Target, a putative addiction module antidote protein from Alphaproteobacteria (possibly one domain of it): MTIELTRFDAATYLTQPEDQAQLLAAAVESGDPHIVAKAIGIVARAHGMTELARETGMKRQQLYRALGPDGNPTLETMLKVLPALGLRMRIEAAA
Starting binder, a nanobody of 113 residues: QVQLQESGGGLVQPGGSLRLSCAASGTTIKLPLMGWYRQAPGKERELVASITFSGRTKYAESVEGRFTISRDNVKNTLYLQMNSLKPEDTAMYYCRDFLTESWGQGTQVTVSS

This is the structural model for those sequences.
Amino acid sequence: MTIELTRFDAATYLTQPEDQAQLLAAAVESGDPHIVAKAIGIVARAHGMTELARETGMKRQQLYRALGPDGNPTLETMLKVLPALGLRMRIEAAA
Amino acid sequence: QVQLQESGGGLVQPGGSLRLSCAASGTTIKLPLMGWYRQAPGKERELVASITFSGRTKYAESVEGRFTISRDNVKNTLYLQMNSLKPEDTAMYYCRDFLTESWGQGTQVTVSS
Repeated sequence: MTIELTRFDAATYLTQPEDQAQLLAAAVESGDPHIVAKAIGIVARAHGMTELARETGMKRQQLYRALGPDGNPTLETMLKVLPALGLRMRIEAAA
Repeated sequence: QVQLQESGGGLVQPGGSLRLSCAASGTTIKLPLMGWYRQAPGKERELVASITFSGRTKYAESVEGRFTISRDNVKNTLYLQMNSLKPEDTAMYYCRDFLTESWGQGTQVTVSS
């Protein structure tokens, strides 16, 4: 018997900008593009996928595919989506 | 990659208190969303409490007012203070990182009736 974990949607927990920024920072630091796609998807769901599609000019289906668990969003997608989510990407020198 | 290790479980009488700890290692990042789950024999694993990087918390109705989740972002450690323990709190308690979906090994909490 497979124990099914109850439905958990991180988007309902990560509604504050500083938590969303930390989620993306942690995802990027992991070096795994699928974790990055997952993280952006969590923030996008918290924002509203329909509203995000309108703001970026992307179709909802395109966003779900790019930001889904198997997604690997292009740099173009990230550059369109992050500002619409109220986020900015900043590069810092590694310590 | 992320490794989670729980500690602090044990045997306690009803009304007693325990403090669980979960140390996160194998990463230098501050984990954005962490939680405690528990699983009693024959039951599904259930979310007990969660905490975000900024410290926002949510609790299962069954533990609200009795349990307090907290974190130390410097030590990368998650805590669960459990007060007013009841026999129905008996379970294996697990720490979880929701970004990487990592689990700890669990720590047993037993509240004698």

Everything said here about structure and binding is computed, not measured; whether any of these designs really binds is unknown. Residue numbers simply count along each chain as shown, not by an antibody scheme.

The site on the target mixes two characters. One part is greasy: Phe8, Ala10, Tyr13 and Leu14, then Leu23, Ala26, Ala27 and Ile35. The other is polar and mostly acidic: Gln16, Glu18, Asp19, Gln22 and Glu29, with the basic Lys38 at another edge. In the starting binder, CDR1 residues Ile29, Pro32 and Leu33 cover greasy ground, while the backbone of Lys30 hydrogen-bonds to Gln22. CDR2 meets the acidic stretch through Thr52, Ser54 and Arg56. CDR3 brings Phe98 to Phe8 and Leu99 to the Leu23/Ala26/Ala27/Ile35 pocket. Each step below is made on the running best, which at first is this starting binder.

Step 1. Hey, Leu99Phe in CDR3: good idea or bad idea for binding?

Result: Neither, really. Predicted binding holds about steady, and the running best stays as it is. Phe99 fills the same pocket as Leu99, touching Leu23, Ala26, Ala27 and Ile35, but its backbone hydrogen bond to Lys38 disappears, as does that of Phe98. The backbone of Phe53 gains one to Asp19. Both side chains are greasy, which probably explains why the pocket accepts either.

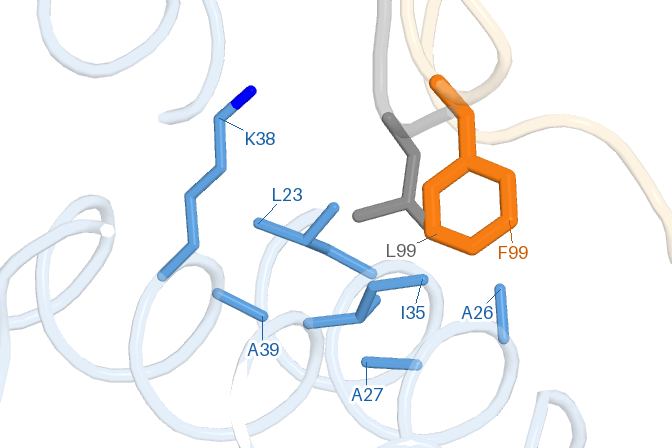
Leu99Phe beside target residues Leu23, Ala26, Ala27, Ile35, Lys38 and Ala39, with the old side chain gray, the new one orange and the target's residues blue. Only one of the repeated predictions is pictured each time, with dashes for its possible hydrogen bonds; only those that persist from model to model count as bonds in the text.

Step 2. Does Pro32Leu/Phe98Leu, one mutation in CDR1 and one in CDR3, reduce the binder's affinity for the target?

Result: Yes, predicted affinity seems to decrease, so the running best is kept. Pro32 had been resting on Gln22, Leu23 and Ala26, and Phe98 on Phe8 with a backbone hydrogen bond to Lys38. For the double mutant the model settles on no reliable placement, so the new contacts can't be read and the blame can't be divided.

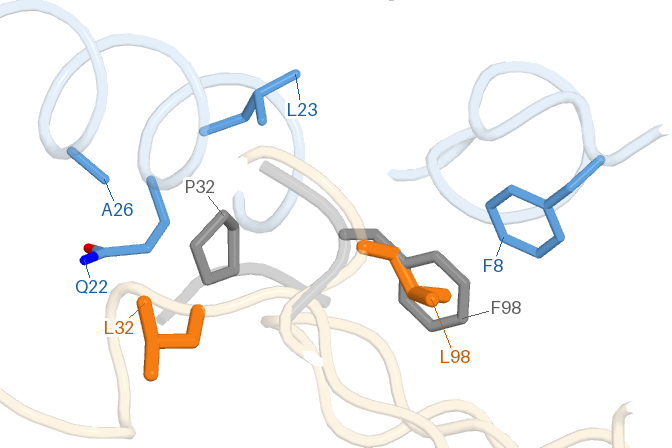
Pro32Leu/Phe98Leu laid onto the earlier design's pose, near target residues Phe8, Gln22, Leu23 and Ala26.

Step 3. How would Pro32Leu/Leu99Phe change the interaction with the target?

Result: It would weaken it, by prediction, and the running best stays put. Leu32 holds no lasting contact where Pro32 touched Gln22, Leu23 and Ala26. Phe99 reaches Leu23, Ile35, Lys38, Ala39 and Ile42 and keeps its backbone hydrogen bond to Lys38, yet Lys30 loses its own to Gln22. Since Leu99Phe alone held steady in step 1, the drop points to Pro32Leu, at least in this pairing.

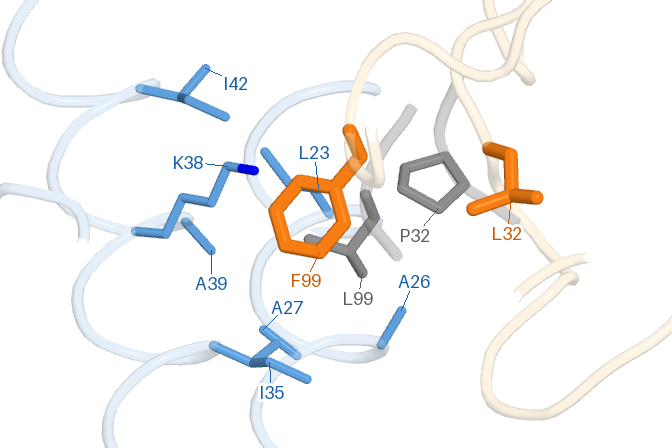
Pro32Leu/Leu99Phe near target residues Leu23, Ala26, Ala27, Ile35, Lys38, Ala39 and Ile42.

Step 4. Is Leu33Pro/Ser50Ile, in CDR1 and CDR2, something I'd regret ordering, binding-wise?

Result: Not really; predicted binding is about unchanged, and the running best remains. Leu33 covered Phe8, Ala10, Tyr13 and Leu14; Pro33 covers Leu14 and Leu23 instead. Ile50 stays on Tyr13, as Ser50 did. The binder also shifts: framework residues Tyr37 and Arg45 pick up hydrogen bonds to Arg7, while Ile29 and Lys30 lose contacts. These gains and losses may roughly cancel.

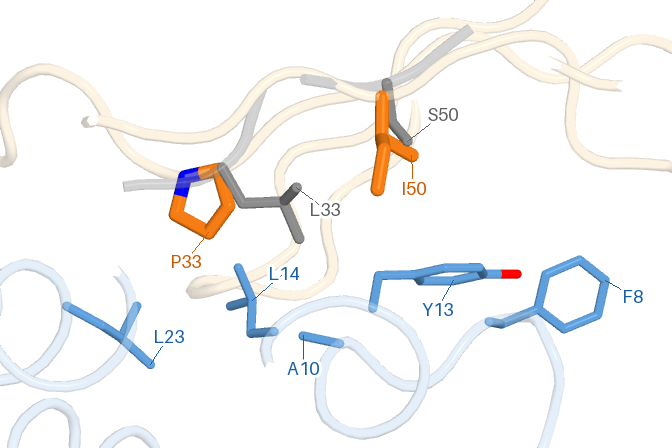
Leu33Pro/Ser50Ile near target residues Phe8, Ala10, Tyr13, Leu14 and Leu23.

Step 5. Does Ser54Asn/Leu99Phe undermine what the running best already does well against the target?

Result: No, it builds on it. Predicted binding improves, and this pair becomes the running best. Ser54 had hydrogen-bonded to Asp19 through both side chain and backbone; the side chain of Asn54 bonds to Asp19 and to the backbone of Glu18. Arg56 now forms a salt bridge with Asp19. Phe99 sits in the same greasy pocket as before. Because Leu99Phe alone was neutral, Asn54 probably matters here, perhaps because its polar side chain suits this polar stretch, though the pair may act together.

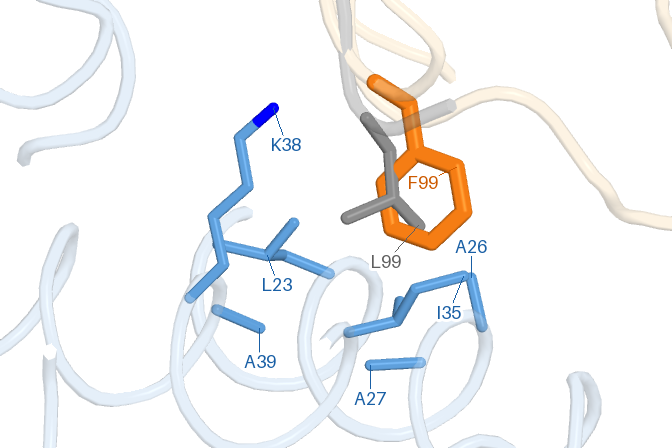
Leu99Phe, from the pair Ser54Asn/Leu99Phe, near target residues Leu23, Ala26, Ala27, Ile35, Lys38 and Ala39.

Step 6. Hey, Arg56Phe/Phe98Leu, in CDR2 and CDR3: good idea or bad idea for binding?

Result: Bad idea; predicted binding drops, and the running best is unchanged. Phe56 still lies on Gln16 but, having no charge, cannot keep Arg56's salt bridge with Asp19. Leu98 still touches Phe8. Around them, Lys30 loses its backbone hydrogen bond to Gln22, and Pro32 comes away from Gln22 and Ala26. The lost salt bridge is a likely part of the cost, but the two mutations aren't separated.

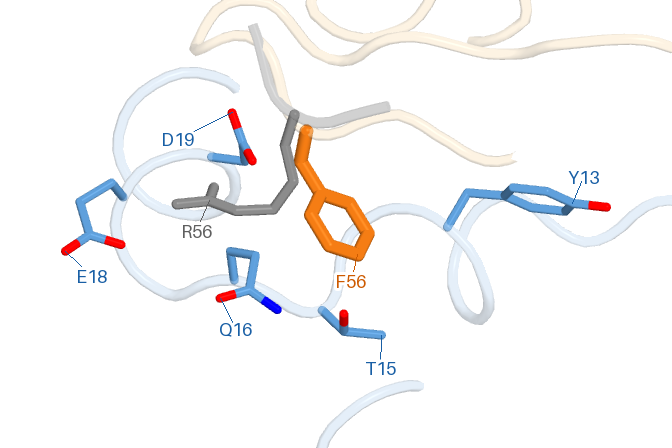
Arg56Phe near target residues Tyr13, Thr15, Gln16, Glu18 and Asp19.

Step 7. Does Thr52Arg/Arg56Val, both in CDR2, reduce the binder's affinity for the target?

Result: Yes, predicted affinity seems to decrease, and by a lot. The running best stays. Thr52 had touched Leu14 and hydrogen-bonded to Asp19, which also held the salt bridge with Arg56. No trustworthy arrangement emerges for the mutant, so its contacts explain little. Val56 certainly can't supply the lost positive charge, which may be part of the story.

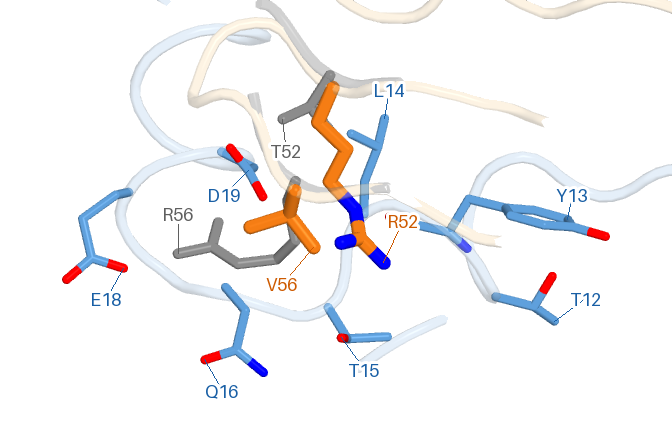
Thr52Arg/Arg56Val laid onto the earlier design's pose, near target residues Thr12, Tyr13, Leu14, Thr15, Gln16, Glu18 and Asp19.

Step 8. How would Lys30Leu/Pro32Leu, both in CDR1, change the interaction with the target?

Result: It would weaken it greatly, by prediction, so the running best is retained. Leu30 lies on Ala26, but the backbone hydrogen bond from position 30 to Gln22 is gone. Leu32 keeps Gln22 and Leu23 and loses Ala26. New hydrogen bonds from Asn54 to Gln22 and from the backbone of Phe99 to Lys38 evidently don't compensate. The contacts alone don't explain so large a fall.

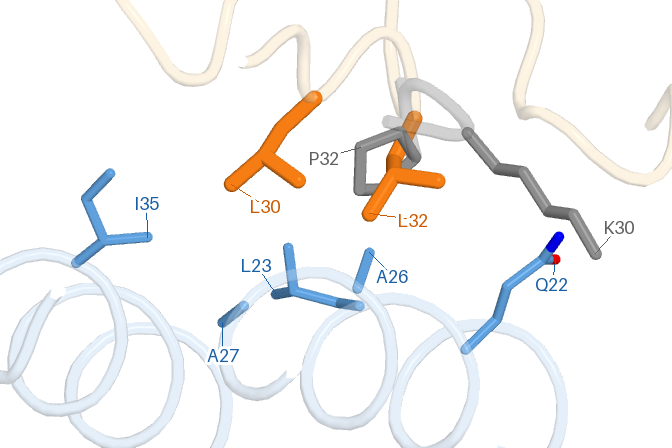
Lys30Leu/Pro32Leu near target residues Gln22, Leu23, Ala26, Ala27 and Ile35.

Step 9. Is Pro32Leu/Asn54Thr, in CDR1 and CDR2, something I'd regret ordering, binding-wise?

Result: Probably; predicted binding gets far worse, and the running best holds its place. Leu32 again loses Ala26 while keeping Gln22 and Leu23. Thr54 still hydrogen-bonds to Asp19, but Asn54's bond to the backbone of Glu18 is lost, as is the one from Lys30's backbone to Gln22. Thr is polar too, so polarity alone may not be enough at 54, though Leu32 shares the suspicion.

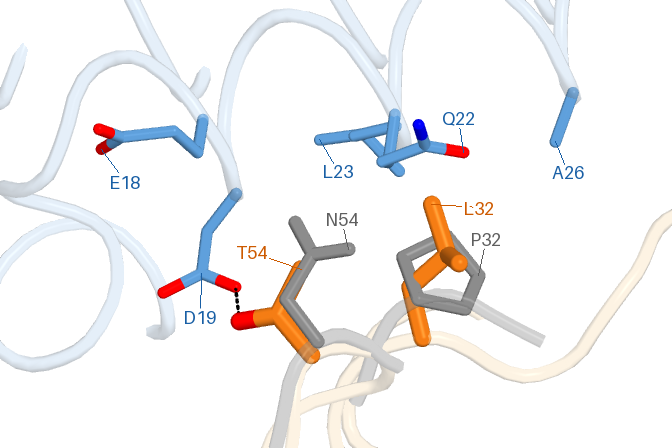
Pro32Leu/Asn54Thr near target residues Glu18, Asp19, Gln22, Leu23 and Ala26.

Step 10. Does Ile29Arg/Lys30Tyr, both in CDR1, undermine what the running best already does well against the target?

Result: Yes, it undermines it badly, by prediction, and the running best stays. Ile29 had sat against Ala26 and Ser30; Arg29 only grazes Ala26 and Glu29, and forms no salt bridge with that acid. Tyr30 covers Ala26, but the backbone hydrogen bond to Gln22 vanishes, and Pro32 loses Gln22 and Ala26. A charged side chain is probably a poor swap for a greasy one beside Ala26.

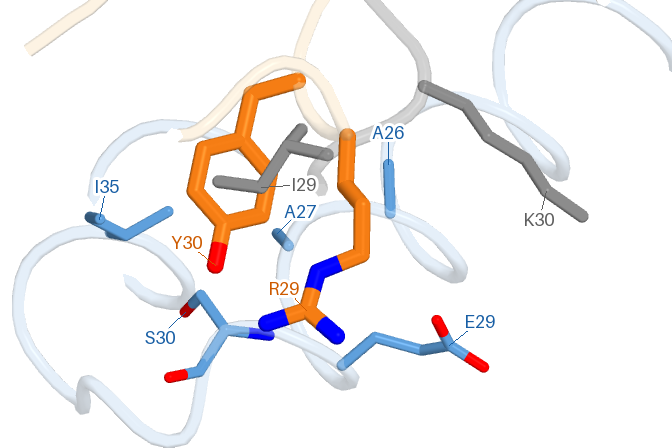
Ile29Arg/Lys30Tyr, with the old binder laid onto the new pose, near target residues Ala26, Ala27, Glu29, Ser30 and Ile35.

Step 11. Hey, Leu33Phe/Ser50Asp, in CDR1 and CDR2: good idea or bad idea for binding?

Result: Bad idea; predicted binding drops sharply, and the running best goes on unchanged. Leu33 had covered Phe8, Tyr13 and Leu14, with Ser50 at the fringe of Tyr13. The model offers no dependable position for Phe33 or Asp50, so no contact pattern accounts for the loss. Asp50's negative charge may be unwelcome near such greasy residues, but Phe33 could equally be at fault.

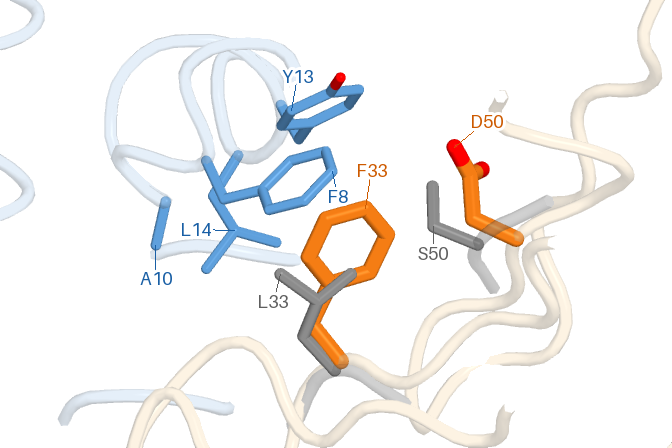
Leu33Phe/Ser50Asp near target residues Phe8, Ala10, Tyr13 and Leu14.

Step 12. Does Lys30Arg/Phe99Leu, in CDR1 and CDR3, reduce the binder's affinity for the target?

Result: No, predicted affinity seems about steady, and the running best keeps Lys30 and Phe99. Arg30 retains the backbone hydrogen bond to Gln22 and adds a salt bridge with Glu29, opposite charges meeting. Leu99 keeps Ile35 but gives up Leu23, Ala26 and Ala27, while regaining a backbone hydrogen bond to Lys38. Gains and losses may balance.

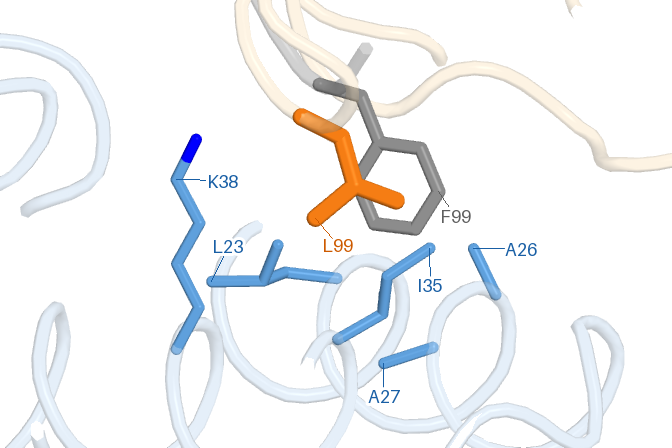
Phe99Leu, from the pair Lys30Arg/Phe99Leu, near target residues Leu23, Ala26, Ala27, Ile35 and Lys38.

Step 13. How would Lys58Asn, a single mutation in CDR2, change the interaction with the target?

Result: It would strengthen it, by prediction, and Lys58Asn joins the running best. Locally this looks odd: Lys58 hydrogen-bonded to the backbone of Thr12 and lay on Tyr13, whereas Asn58 merely brushes Tyr13. But the binder shifts, and Tyr37 and Arg45 gain hydrogen bonds to Arg7, with Tyr37 also against Phe8. Those framework contacts may repay the loss, even though Ile29 and Pro32 leave Ala26.

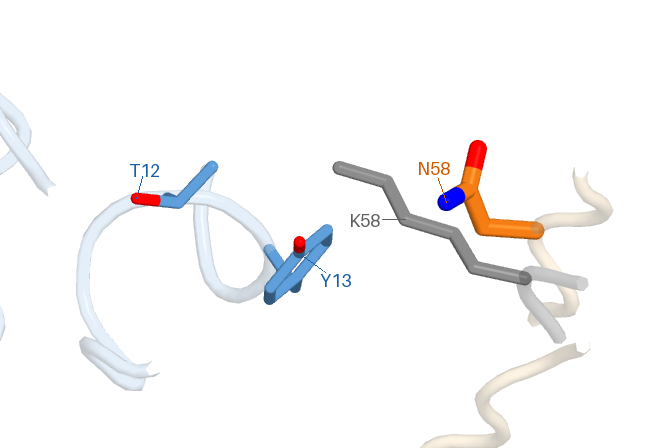
Lys58Asn near target residues Thr12 and Tyr13.

Step 14. Is Ile29Met/Phe53Tyr, in CDR1 and CDR2, something I'd regret ordering, binding-wise?

Result: No, it improves predicted binding, and both mutations enter the running best. Ile29 had been touching Ile35; Met29, also greasy, touches Ala26. Tyr53 stays on Gln22, just as Phe53 did. These small changes don't clearly explain the gain, nor show which mutation brings it.

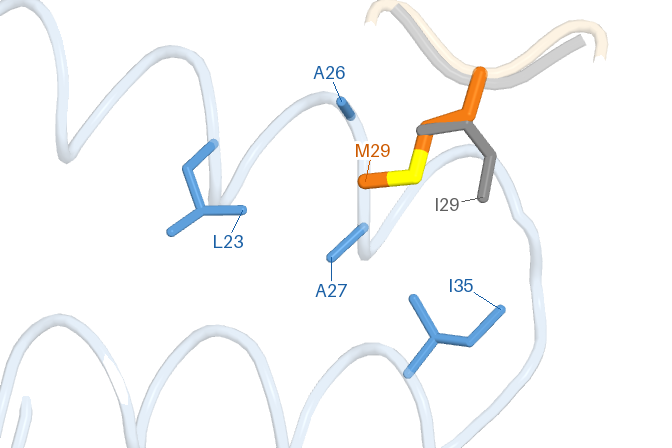
Ile29Met, from the pair Ile29Met/Phe53Tyr, near target residues Leu23, Ala26, Ala27 and Ile35.

Step 15. Does Asn54Glu/Phe98Glu, in CDR2 and CDR3, undermine what the running best already does well against the target?

Result: Yes, it undermines it, by prediction, and the running best is kept. Asn54's two hydrogen bonds, to Asp19 and the backbone of Glu18, give way to glancing contact. Phe98 had filled the space by Phe8, Ala10 and Tyr13; Glu98 only skims Phe8 and Ala10. Negative charge probably suits neither spot, one being acidic and the other greasy.

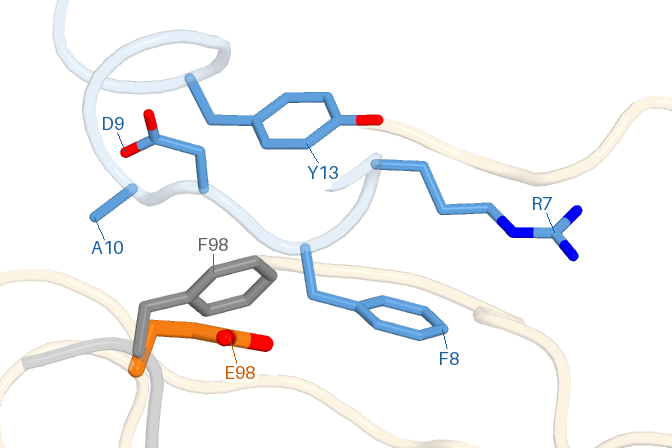
Phe98Glu, from the pair Asn54Glu/Phe98Glu, near target residues Arg7, Phe8, Asp9, Ala10 and Tyr13.

Step 16. Hey, Asn54Tyr/Arg56Lys, both in CDR2: good idea or bad idea for binding?

Result: Bad idea; predicted binding drops heavily, and the running best stands. Tyr54 lies on Glu18 and Gln22 but makes neither of Asn54's hydrogen bonds. Lys56 keeps Gln16 yet not the salt bridge with Asp19, despite its positive charge. The binder shifts, and its Glu44 trades a salt bridge with Arg7 for a place near the target's Glu4, where like charges likely repel.

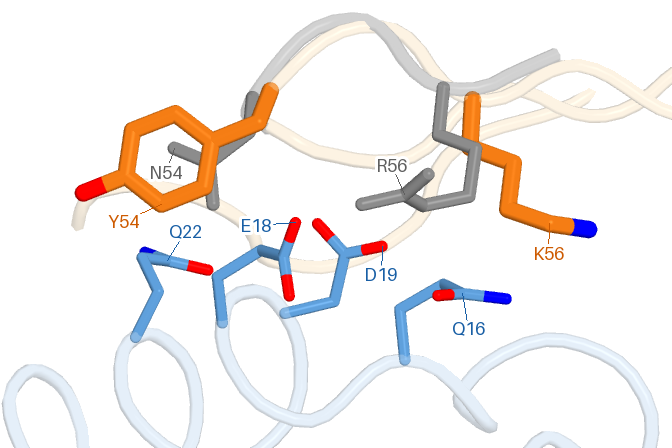
Asn54Tyr/Arg56Lys near target residues Gln16, Glu18, Asp19 and Gln22.

Step 17. Does Ser50Ile/Asn54Glu, both in CDR2, reduce the binder's affinity for the target?

Result: Yes, predicted affinity seems to decrease, and by a wide margin; the running best stays. Ile50 gains greasy contact with Phe8 and Tyr13, and Glu101 gains a salt bridge with Lys38. But Glu54 loses both of Asn54's hydrogen bonds and lies against Glu18 and Asp19, where its like charge is probably unfavorable. Ser50Ile was tolerated beside Leu33Pro in step 4, so Glu54 is the likelier problem, though not proven.

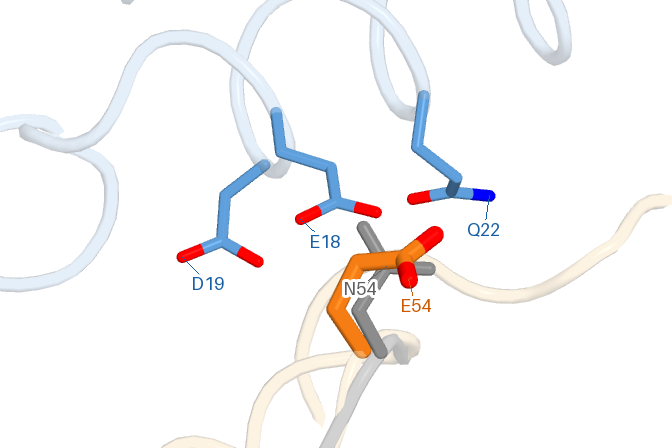
Asn54Glu, from the pair Ser50Ile/Asn54Glu, near target residues Glu18, Asp19 and Gln22.

The overall best is therefore the design reached at step 14, carrying Ile29Met, Phe53Tyr, Ser54Asn, Lys58Asn and Leu99Phe, and predicted to bind far better than the start.
Final binder: QVQLQESGGGLVQPGGSLRLSCAASGTTMKLPLMGWYRQAPGKERELVASITYNGRTNYAESVEGRFTISRDNVKNTLYLQMNSLKPEDTAMYYCRDFFTESWGQGTQVTVSS

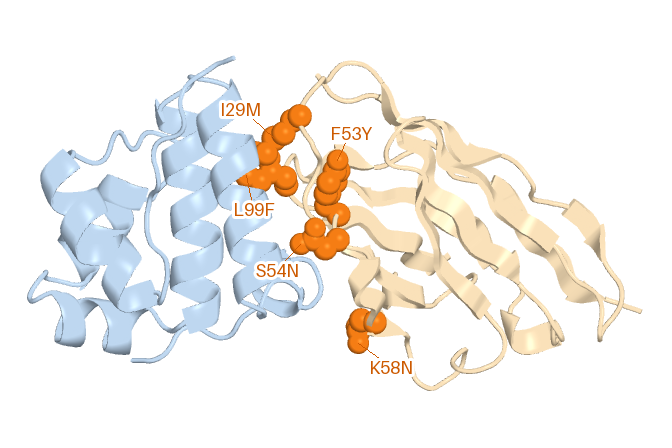
The whole final complex, with the target pale blue, the binder pale orange and the side chains that differ from the start shown as orange spheres.

What does this target want from a binder? Against the acidic stretch, the predictions favor Asn at 54, whose side chain reaches Asp19 and the backbone of Glu18. Thr, Tyr and Glu there all came with losses, always alongside another mutation. They also favor keeping Arg56 for its salt bridge with Asp19, and Thr52 for its hydrogen bond to the same residue; Phe, Val and Lys at 56 all appeared in weaker pairs.

Against the greasy ground, they favor Phe98 beside Phe8, Ala10 and Tyr13, and either Phe or Leu at 99. Pro32 looks worth keeping: every pair containing Leu32 fell, and step 3 gives the clearest hint why to suspect it. A greasy residue suits 29, where Met is in the best design and Arg sat in a failing pair. At 30, Lys and Arg both keep the backbone hydrogen bond to Gln22, while the pairs with Leu or Tyr lost it. Position 33 is less settled: Leu works, Pro was tolerated and Phe was not, each time with a change at 50.

Asn58 is the one gain from a mutation made alone, and it seems to act through the binder's shift toward Arg7 more than through its own contacts. Above all, the predictions favor avoiding negative charge near Glu18 and Asp19 or in the greasy pocket, and avoiding the loss of positive charge at 56.